# A nanobody against peptidase S24, side chain by side chain

An arginine sat in a loop just beyond a helix of the target, peptidase S24 from Sphingomonas. Such a residue offers both a charged tip for hydrogen bonds and a long stem for packing. All the structures and binding effects described here were computed, and none was measured in a laboratory.

The target sequence: MGIFHRFRVPAPVSPADARSRLDDLASRDKDASLASLSRMLRRRDGYLATFVRDGAPERLERKDRDLLAAYFRVDPFEFGEARDADAAA

The starting nanobody: EVQLQASGGGLVQAGGSLRLSCAASRSIDDVLSMGWYRQAPGKQRELVASIMINGITKYPDSVKGRFAISRDNAENTVYLQMNSLKPEDTAVYYCNTLVSSGLEFWGQGTQVTVSS

Here is the predicted structure of the unmutated complex.
């Protein structure tokens, strides 16, 4: 019989907390950098650095947020509320 | 919902190999990653292998080079190949699946015991 665990119903963290969380996780991962993670998302090398440092974009697209969550194995809401543009994806 | 079924545990001598399997009862939508964790008595559960939907794998240093995670073509089954096993690998091994909503689905544990 499988064990089912549910994370608590998440509230997305603030944009500032999302940036800090990503920066912290990336700095602790010996195999990753913000640039390499940006390439994993199929974005330019500076994409996540601009998100972390400048808050641009304020919110990540759902596909980007979800891949980062998969990489670090954390709740996607730790990277904030996704942009609604994901309805088209 | 989805049921995960883990199998393949057992008793093995140090230096030996085991292959763990984890099958999902049906296709899982919105999978972000699948993984294997282990927990020894008195210790915290730790990740030993994960595979993302895009194929990227991760391993902690304690098992890197000895363990390999893989998925089948239908992505209904994930495997953990464990080589060069050591007594410190003794633990209950669990598989799980993380989906985009943040939910984790866990399989039942399978005991791995490595004797010296």
């Amino acid at each position: 019989m499988g064990i089912f665990h549910r994370f608590r119903v998440p509230a997305p963290v603030s944009p500032a907390d999302a940036r800090s969380r990503l920066d912290d996780l990336a700095s602790r991962d010996k195999d990753a950098s913000l640039a390499s993670l940006s390439r994993m998302l199929r974005r330019r090398d500076g994409y996540l650095a601009t998100f972390v440092r400048d808050g641009a974009p304020e919110r990540l697209e759902r596909k980007d947020r979800d891949l980062l969550a998969a990489y670090f194995r954390v709740d996607p809401f730790e990277f904030g509320e996704a942009r609604d543009a994901d309805a088209a994806a | 919902e989805v049921q995960l079924q883990a199998s393949g545990g057992g008793l093995v001598q140090a230096g030996g190999s085991l292959r763990l399997s984890c099958a999902a009862s049906r296709s899982i939508d919105d999978v972000l990653s699948m993984g294997w964790y282990r927990q020894a008595p008195g210790k915290q559960r730790e990740l030993v292998a994960s595979i993302m939907i895009n194929g990227i794998t991760k391993y902690p240093d304690s098992v890197k080079g000895r363990f390999a995670i893989s998925r089948d073509n239908a992505e209904n089954t994930v495997y953990l190949q464990m080589n060069s096993l050591k007594p410190e690998d003794t633990a209950v091994y669990y598989c799980n699946t993380l989906v985009s909503s943040g939910l984790e689905f866990w399989g039942q544990g399978t005991q791995v015991t490595v004797s010296s």

Each mutant was made from the working design, the best nanobody so far, and compared with it. At the outset, the nanobody could not be placed reliably on the target.

## The binder's CDR loops

The first mutant was L32H/F105Y, in CDR1 and CDR3, where neither old residue had known contacts. It was predicted to weaken binding. Both side chains became more polar, but no dependable pose emerged to explain the loss.

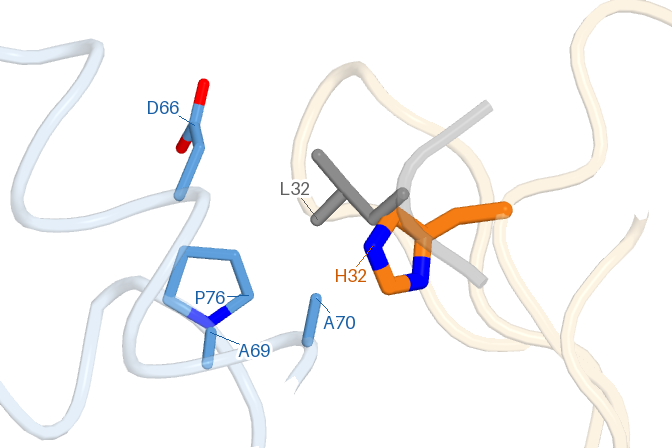
L32H near target D66, A70 and P76, with the old side chain gray, the new one orange and target residues blue. These views use one predicted model apiece and draw its polar contacts as dashes; the text goes by what most predictions agree on, which may be fewer bonds.

Next, G35I/G102R gave side chains to two glycines in the same loops, again with no contacts to go on. The pair was predicted to be deleterious. Placement stayed uncertain, though losing glycine's flexibility may have mattered.

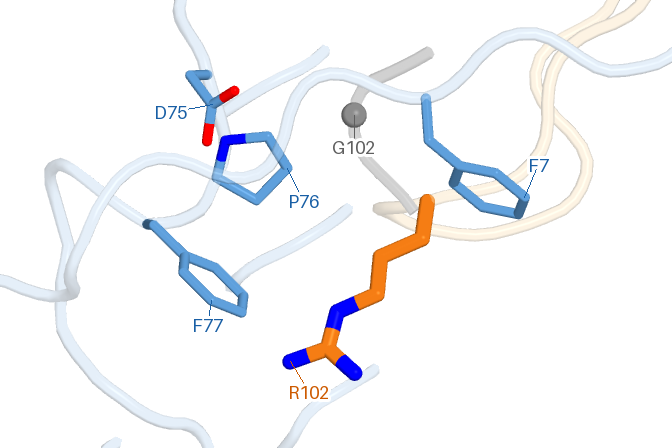
G102R beside target F7, D75, P76 and F77.

D30G/L103I removed a CDR1 acid and reshaped a CDR3 leucine, neither with an identifiable partner. Predicted binding was about the same, the pose remained unresolved, and the starting design stayed.

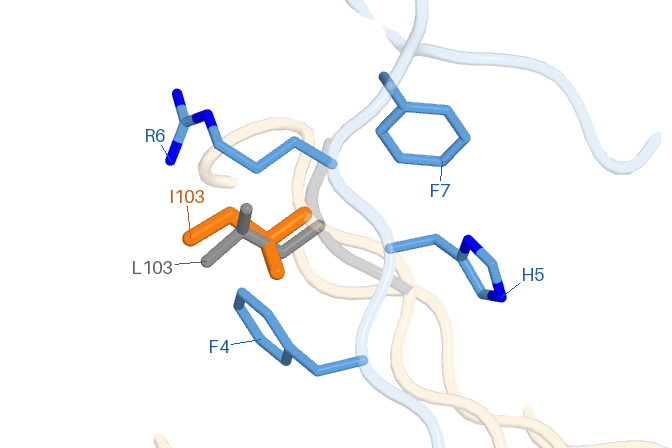
L103I alongside target F4, H5, R6 and F7.

N96E/L103E put acids at two CDR3 positions whose contacts were also unknown. This was predicted to be neutral. The added charge settled no pose and was not kept.

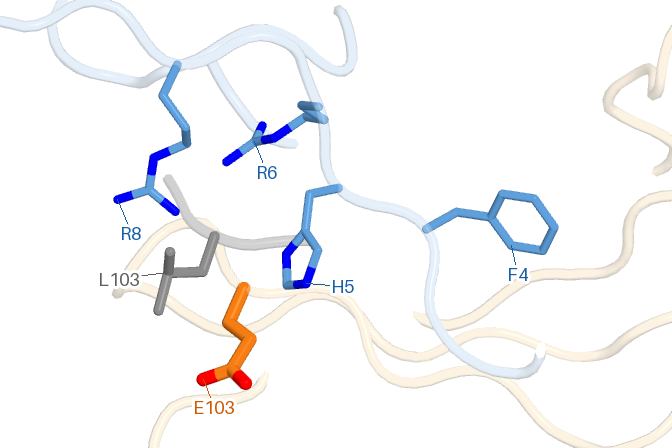
L103E with target F4, H5, R6 and R8.

M34D/I53E replaced two hydrophobic residues in CDR1 and CDR2, still without known partners. It was predicted to strengthen binding and became the working design. A credible pose appeared, with binder D34 grazing target R73 and binder E53 making no consistent contact. So little contact hardly explained the gain.

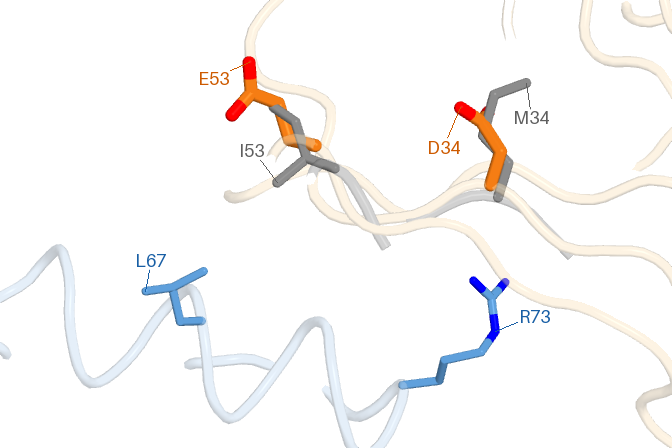
M34D/I53E with target L67 and R73.

In CDR3, L103I/E104H changed a leucine with no stable partner and a glutamate that brushed target F4 and H5. The edits were predicted to be beneficial and were carried forward. Binder I103 remained unengaged, while H104 lightly met target R6 and R73. Elsewhere, binder S33 packed against target R73 and binder D61 against target K30, although binder K64 brought a like charge near that lysine. The benefit may therefore have been indirect.

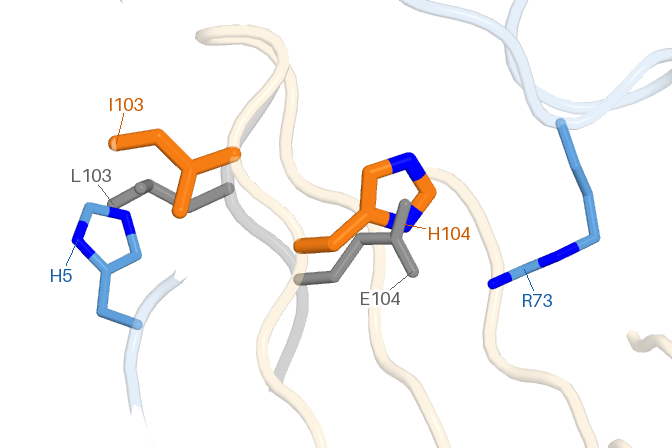
L103I/E104H near target H5 and R73.

## Around target A70 and R73

G35I/I103V altered a CDR1 glycine that just reached target R73, along with the unengaged CDR3 isoleucine. Binding was predicted to weaken. Binder I35 rested on target A70 in a different pose. Both mutants containing G35I had lost ground, suggesting that bulk fitted poorly there.

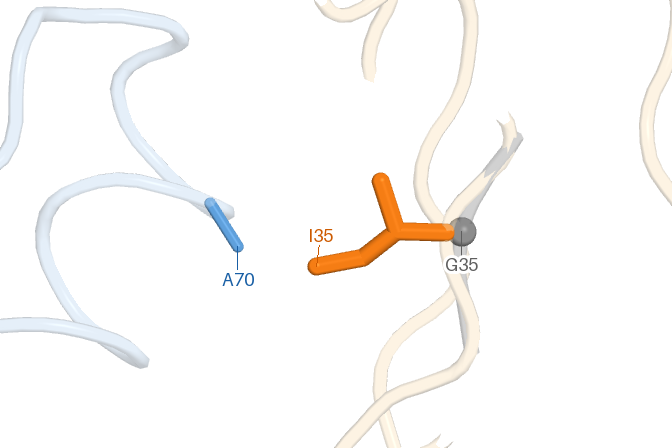
G35I by target A70, with the old binder laid onto the new pose.

Then came S33A/L98I. The CDR1 serine had packed against target A70 and R73 and hydrogen-bonded to the arginine, which the CDR3 leucine also leaned on. This mutant was predicted to strengthen binding greatly and became the working design.

In a shifted pose, binder A33 only skimmed those two target residues, and binder I98 sat against A70. Binder L32 left target P76 and gained L67, binder S50 hydrogen-bonded to target R73, and binder S101 made a backbone hydrogen bond to target D66. The packing of binder D61 on target K30 was lost. Together, the edits probably seated the nanobody better along the helix, outweighing the serine's lost bonds.

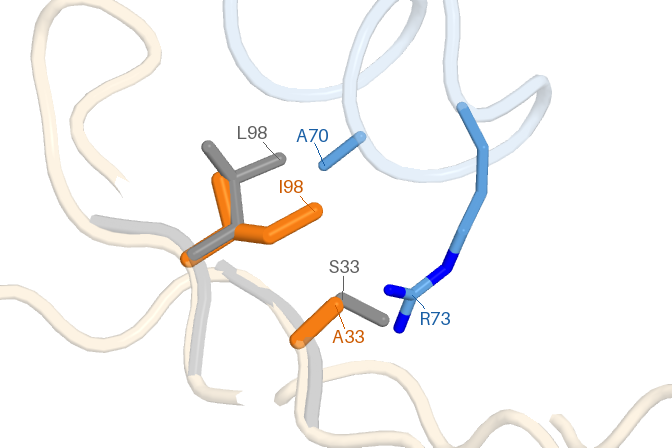
S33A/L98I at target A70 and R73, with the old binder laid onto the new pose.

## CDR2 and the CDR3 tip

S100K/I103Y enlarged a serine that grazed target D66 and an isoleucine lacking steady contact. It was predicted to be deleterious. Binder K100 made a backbone hydrogen bond to target R62, and binder Y103 lay against target H5 and F7. But the pose shifted, costing contacts with target D66, L67 and A70, which were apparently worth more.

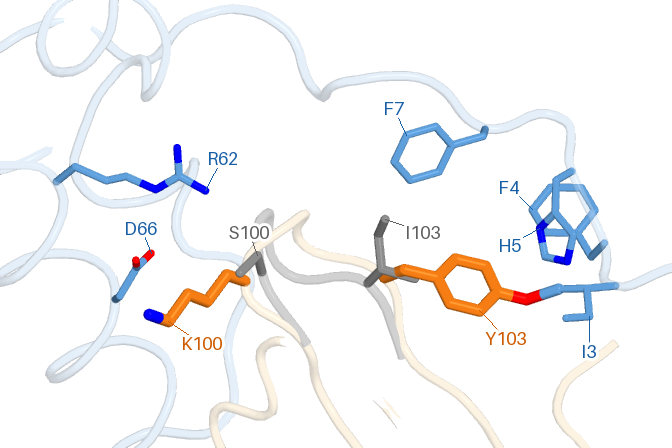
S100K/I103Y with target H5, F7, R62 and D66, the old binder laid onto the new pose.

D34E/E53D lengthened one acid and shortened another. Binder D34 had a backbone hydrogen bond to target R73, while binder E53 formed a salt bridge with target R42 and packed against L67. The swap was predicted to weaken binding. Binder E34 kept its bond, but D53 held no steady contact, and binder M52 and I56 came off target M40. Aspartate was probably too short at position 53.

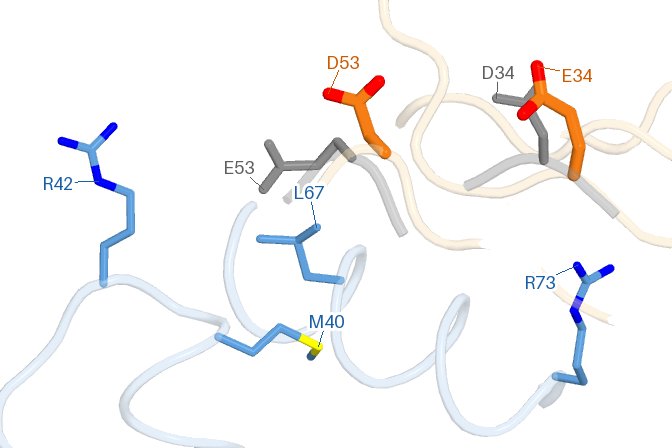
D34E/E53D among target M40, R42, L67 and R73.

S100G/I103E returned to the serine at the edge of target D66 and the free isoleucine. Predicted binding fell sharply, and no reliable pose remained. The sparse original contacts did not explain so large an effect.

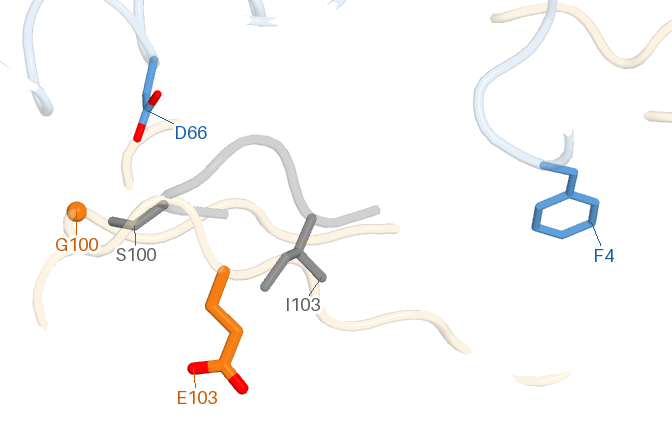
S100G/I103E with target F4 and D66.

M52V/I98T changed a CDR2 methionine lying across target M40, A70 and Y71, and the CDR3 isoleucine against target A70. It was predicted to be strongly deleterious, and the nanobody could no longer be placed. Shortening one side chain and making the other polar likely undermined the hydrophobic center of the interface.

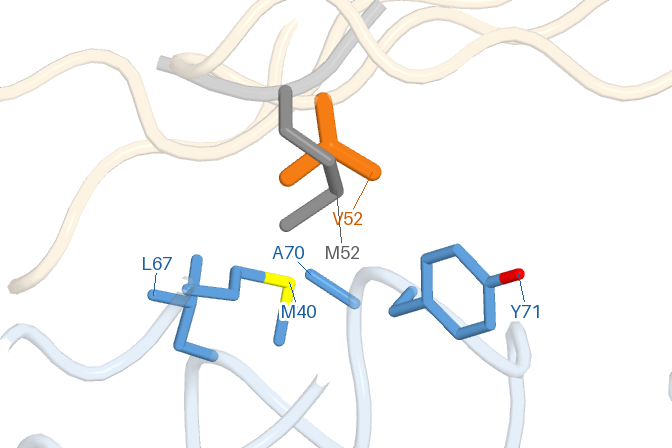
M52V facing target M40, L67, A70 and Y71.

Within CDR2, S50D/N54W replaced a serine hydrogen-bonded to target R73 and an asparagine that brushed target M40 and R42. The prediction was weaker binding. Yet binder D50 formed a salt bridge with target R73, the tryptophan covered target M40, L41, R42 and L67, and binder E53 paired with target K63. Binder D34, however, lost its backbone bond to the arginine at 73. That loss, or the cost of burying an acid, may have outweighed the additions.

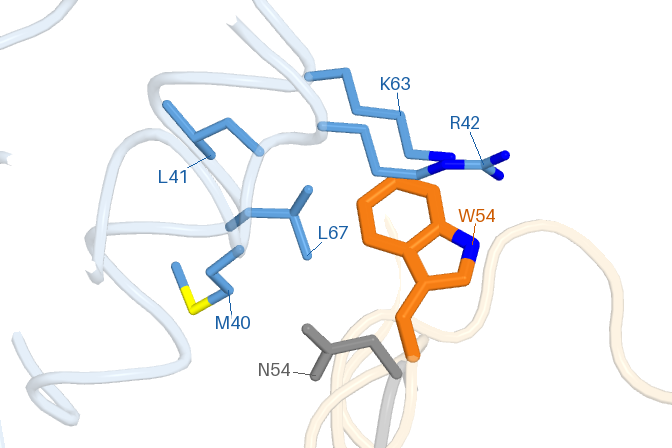
N54W with target M40, L41, R42, K63 and L67.

## The rim near target D66 and R42

L32Y/S100N edited the CDR1 leucine nestled against target D66, L67 and A70, plus the CDR3 serine skimming D66. It was predicted to weaken binding severely, leaving no trustworthy pose. Tyrosine may have been too large for the leucine's place, though every mutant altering position 100 had also fared poorly.

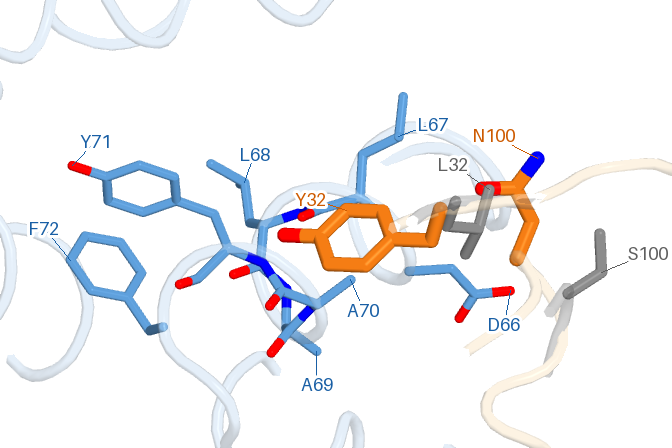
L32Y/S100N laid onto the earlier design's pose, near target D66, L67 and A70.

G102Y/H104Y put rings in place of a glycine that grazed target D66 and P76 and a histidine now without steady contact. This was predicted to be deleterious. Binder Y102 packed against target F7 and P76, while binder Y104 met F7 and bonded backbone to backbone with target H5. Binder Q108 reached target M1. The pose shifted, however, and binder S101 lost its bond to target D66, plausibly another poor trade of the helix for the target's N-terminal stretch.

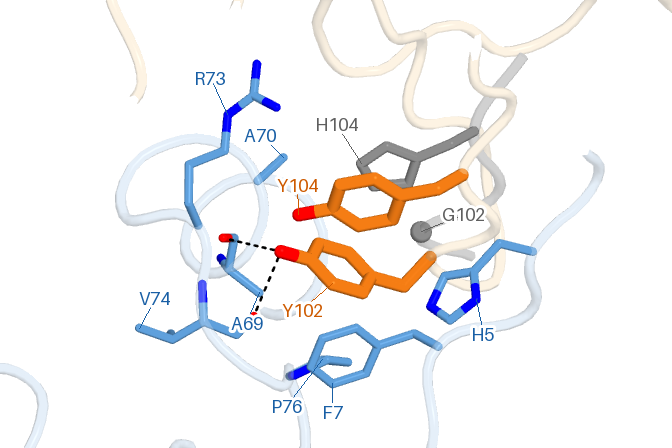
G102Y/H104Y beside target H5, F7 and P76.

L32Y/I56R changed the leucine on target D66, L67 and A70 together with a CDR2 isoleucine resting on target M40. A large loss of binding was predicted, and the pose became uncertain. Two such results cast suspicion on the tyrosine, although placing a charge against methionine could also have hurt.

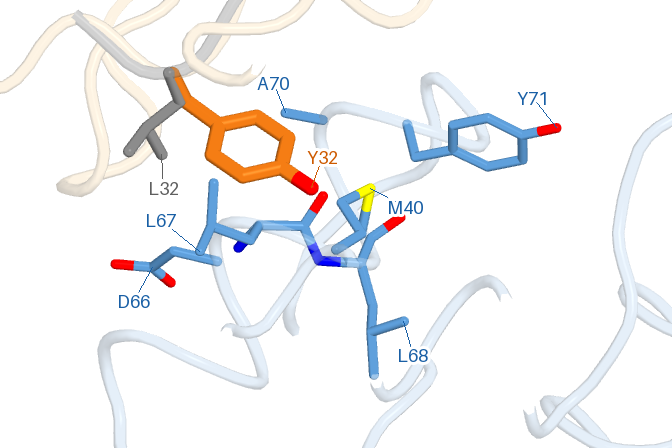
L32Y laid onto the earlier design's pose, with target M40, D66, L67 and A70.

G102M/H104F revisited the glycine bordering target D66 and P76 and the unengaged histidine. The mutant was predicted to weaken binding. Binder M102 packed against target P76, and binder F104 faintly touched target G2, I3 and H5. These contacts offered no clear cause, but all three replacements of G102 had accompanied losses, so the loop may have needed glycine.

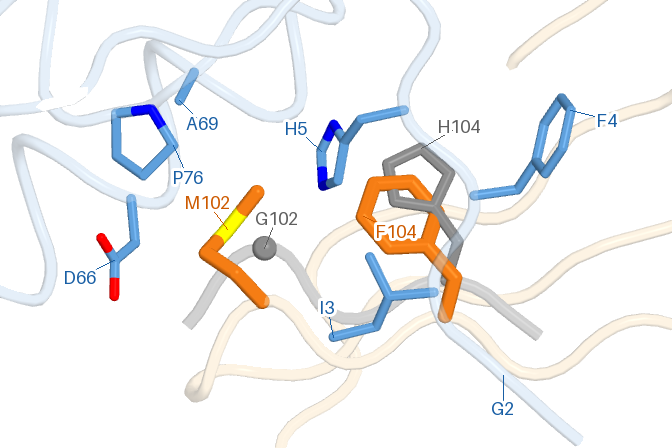
G102M/H104F near target G2, I3, H5 and P76.

E53Y/I103Y replaced the glutamate that bridged to target R42 and lay on L67, along with the free CDR3 isoleucine. It was predicted to be neutral and was not kept. Binder Y53 hydrogen-bonded to target R42 and the M40 backbone while still covering L67, and binder Y103 found no steady partner. A long side chain with a polar tip seemed sufficient at 53, even without charge.

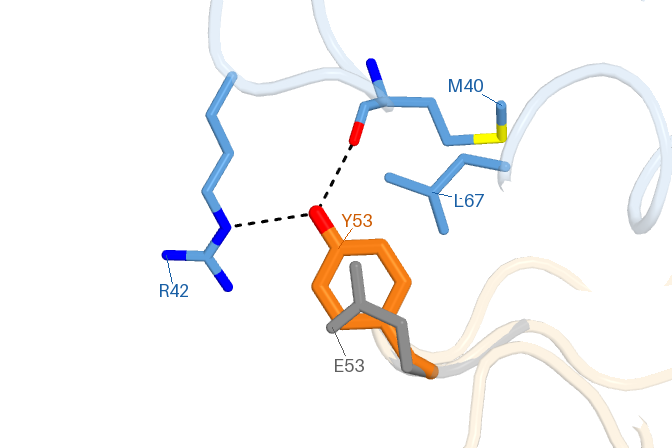
E53Y with target M40, R42 and L67.

N54G/S101G trimmed the asparagine brushing target M40 and R42 and the serine with a backbone hydrogen bond to target D66. The pair was predicted to be beneficial and was kept. Binder G54 still grazed target R42, and binder G101 preserved the backbone bond. Glycine may have let either loop settle with less strain.

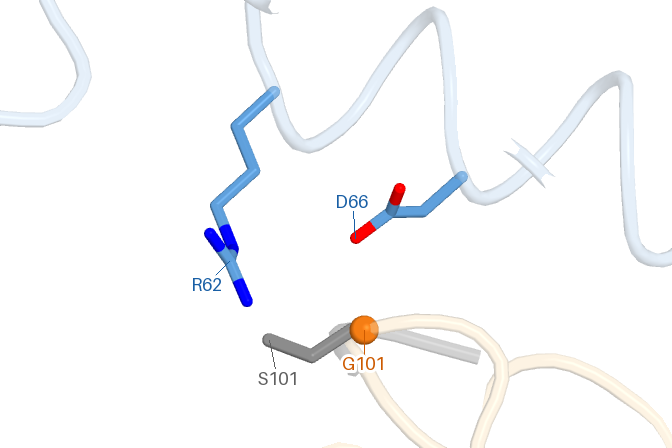
S101G near target R62 and D66.

## The whole interface

That mutant was the best overall, predicted to bind far more strongly than the start. It carried S33A/M34D/I53E/N54G/L98I/S101G/L103I/E104H, and its interface was modelled with confidence.

The final sequence: EVQLQASGGGLVQAGGSLRLSCAASRSIDDVLADGWYRQAPGKQRELVASIMEGGITKYPDSVKGRFAISRDNAENTVYLQMNSLKPEDTAVYYCNTIVSGGIHFWGQGTQVTVSS

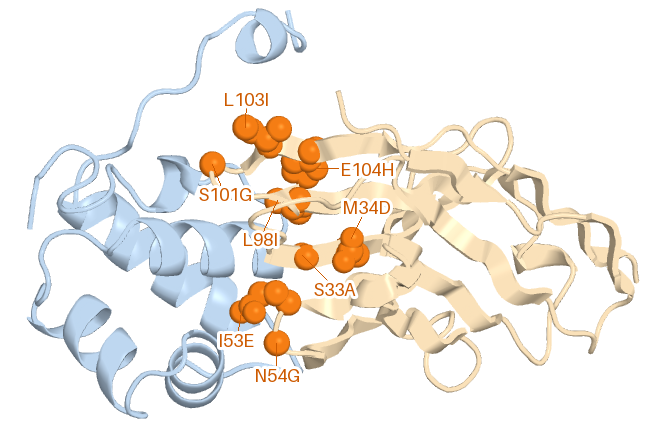
The final complex, with the target pale blue, the binder pale orange and side chains that differ from the start as orange spheres.

What, then, did this target want? The predictions favored aliphatic side chains at binder L32, M52, I56 and I98, covering the patch formed by target M40, L67, A70 and Y71. They also favored surrounding target R73, with hydrogen bonds from binder Y37, N96 and the D34 backbone, and packing from binder Y37, L47 and I98.

Around that center, binder K58, D61 and K64 formed salt bridges with target D29, K30 and D31, respectively. Binder position 53 was best served by a long, polar-tipped residue reaching target R42. Small residues were favored at binder positions 33, 35, 54, 101 and 102, with the backbone at 101 holding target D66.

The predictions argued against tyrosine at binder position 32, shorter side chains at 52 and 53, a polar residue at 98, replacing S100, and reaching for the target's N-terminus at the helix's expense. Because the edits always came in pairs, each of these single-position preferences remained an inference.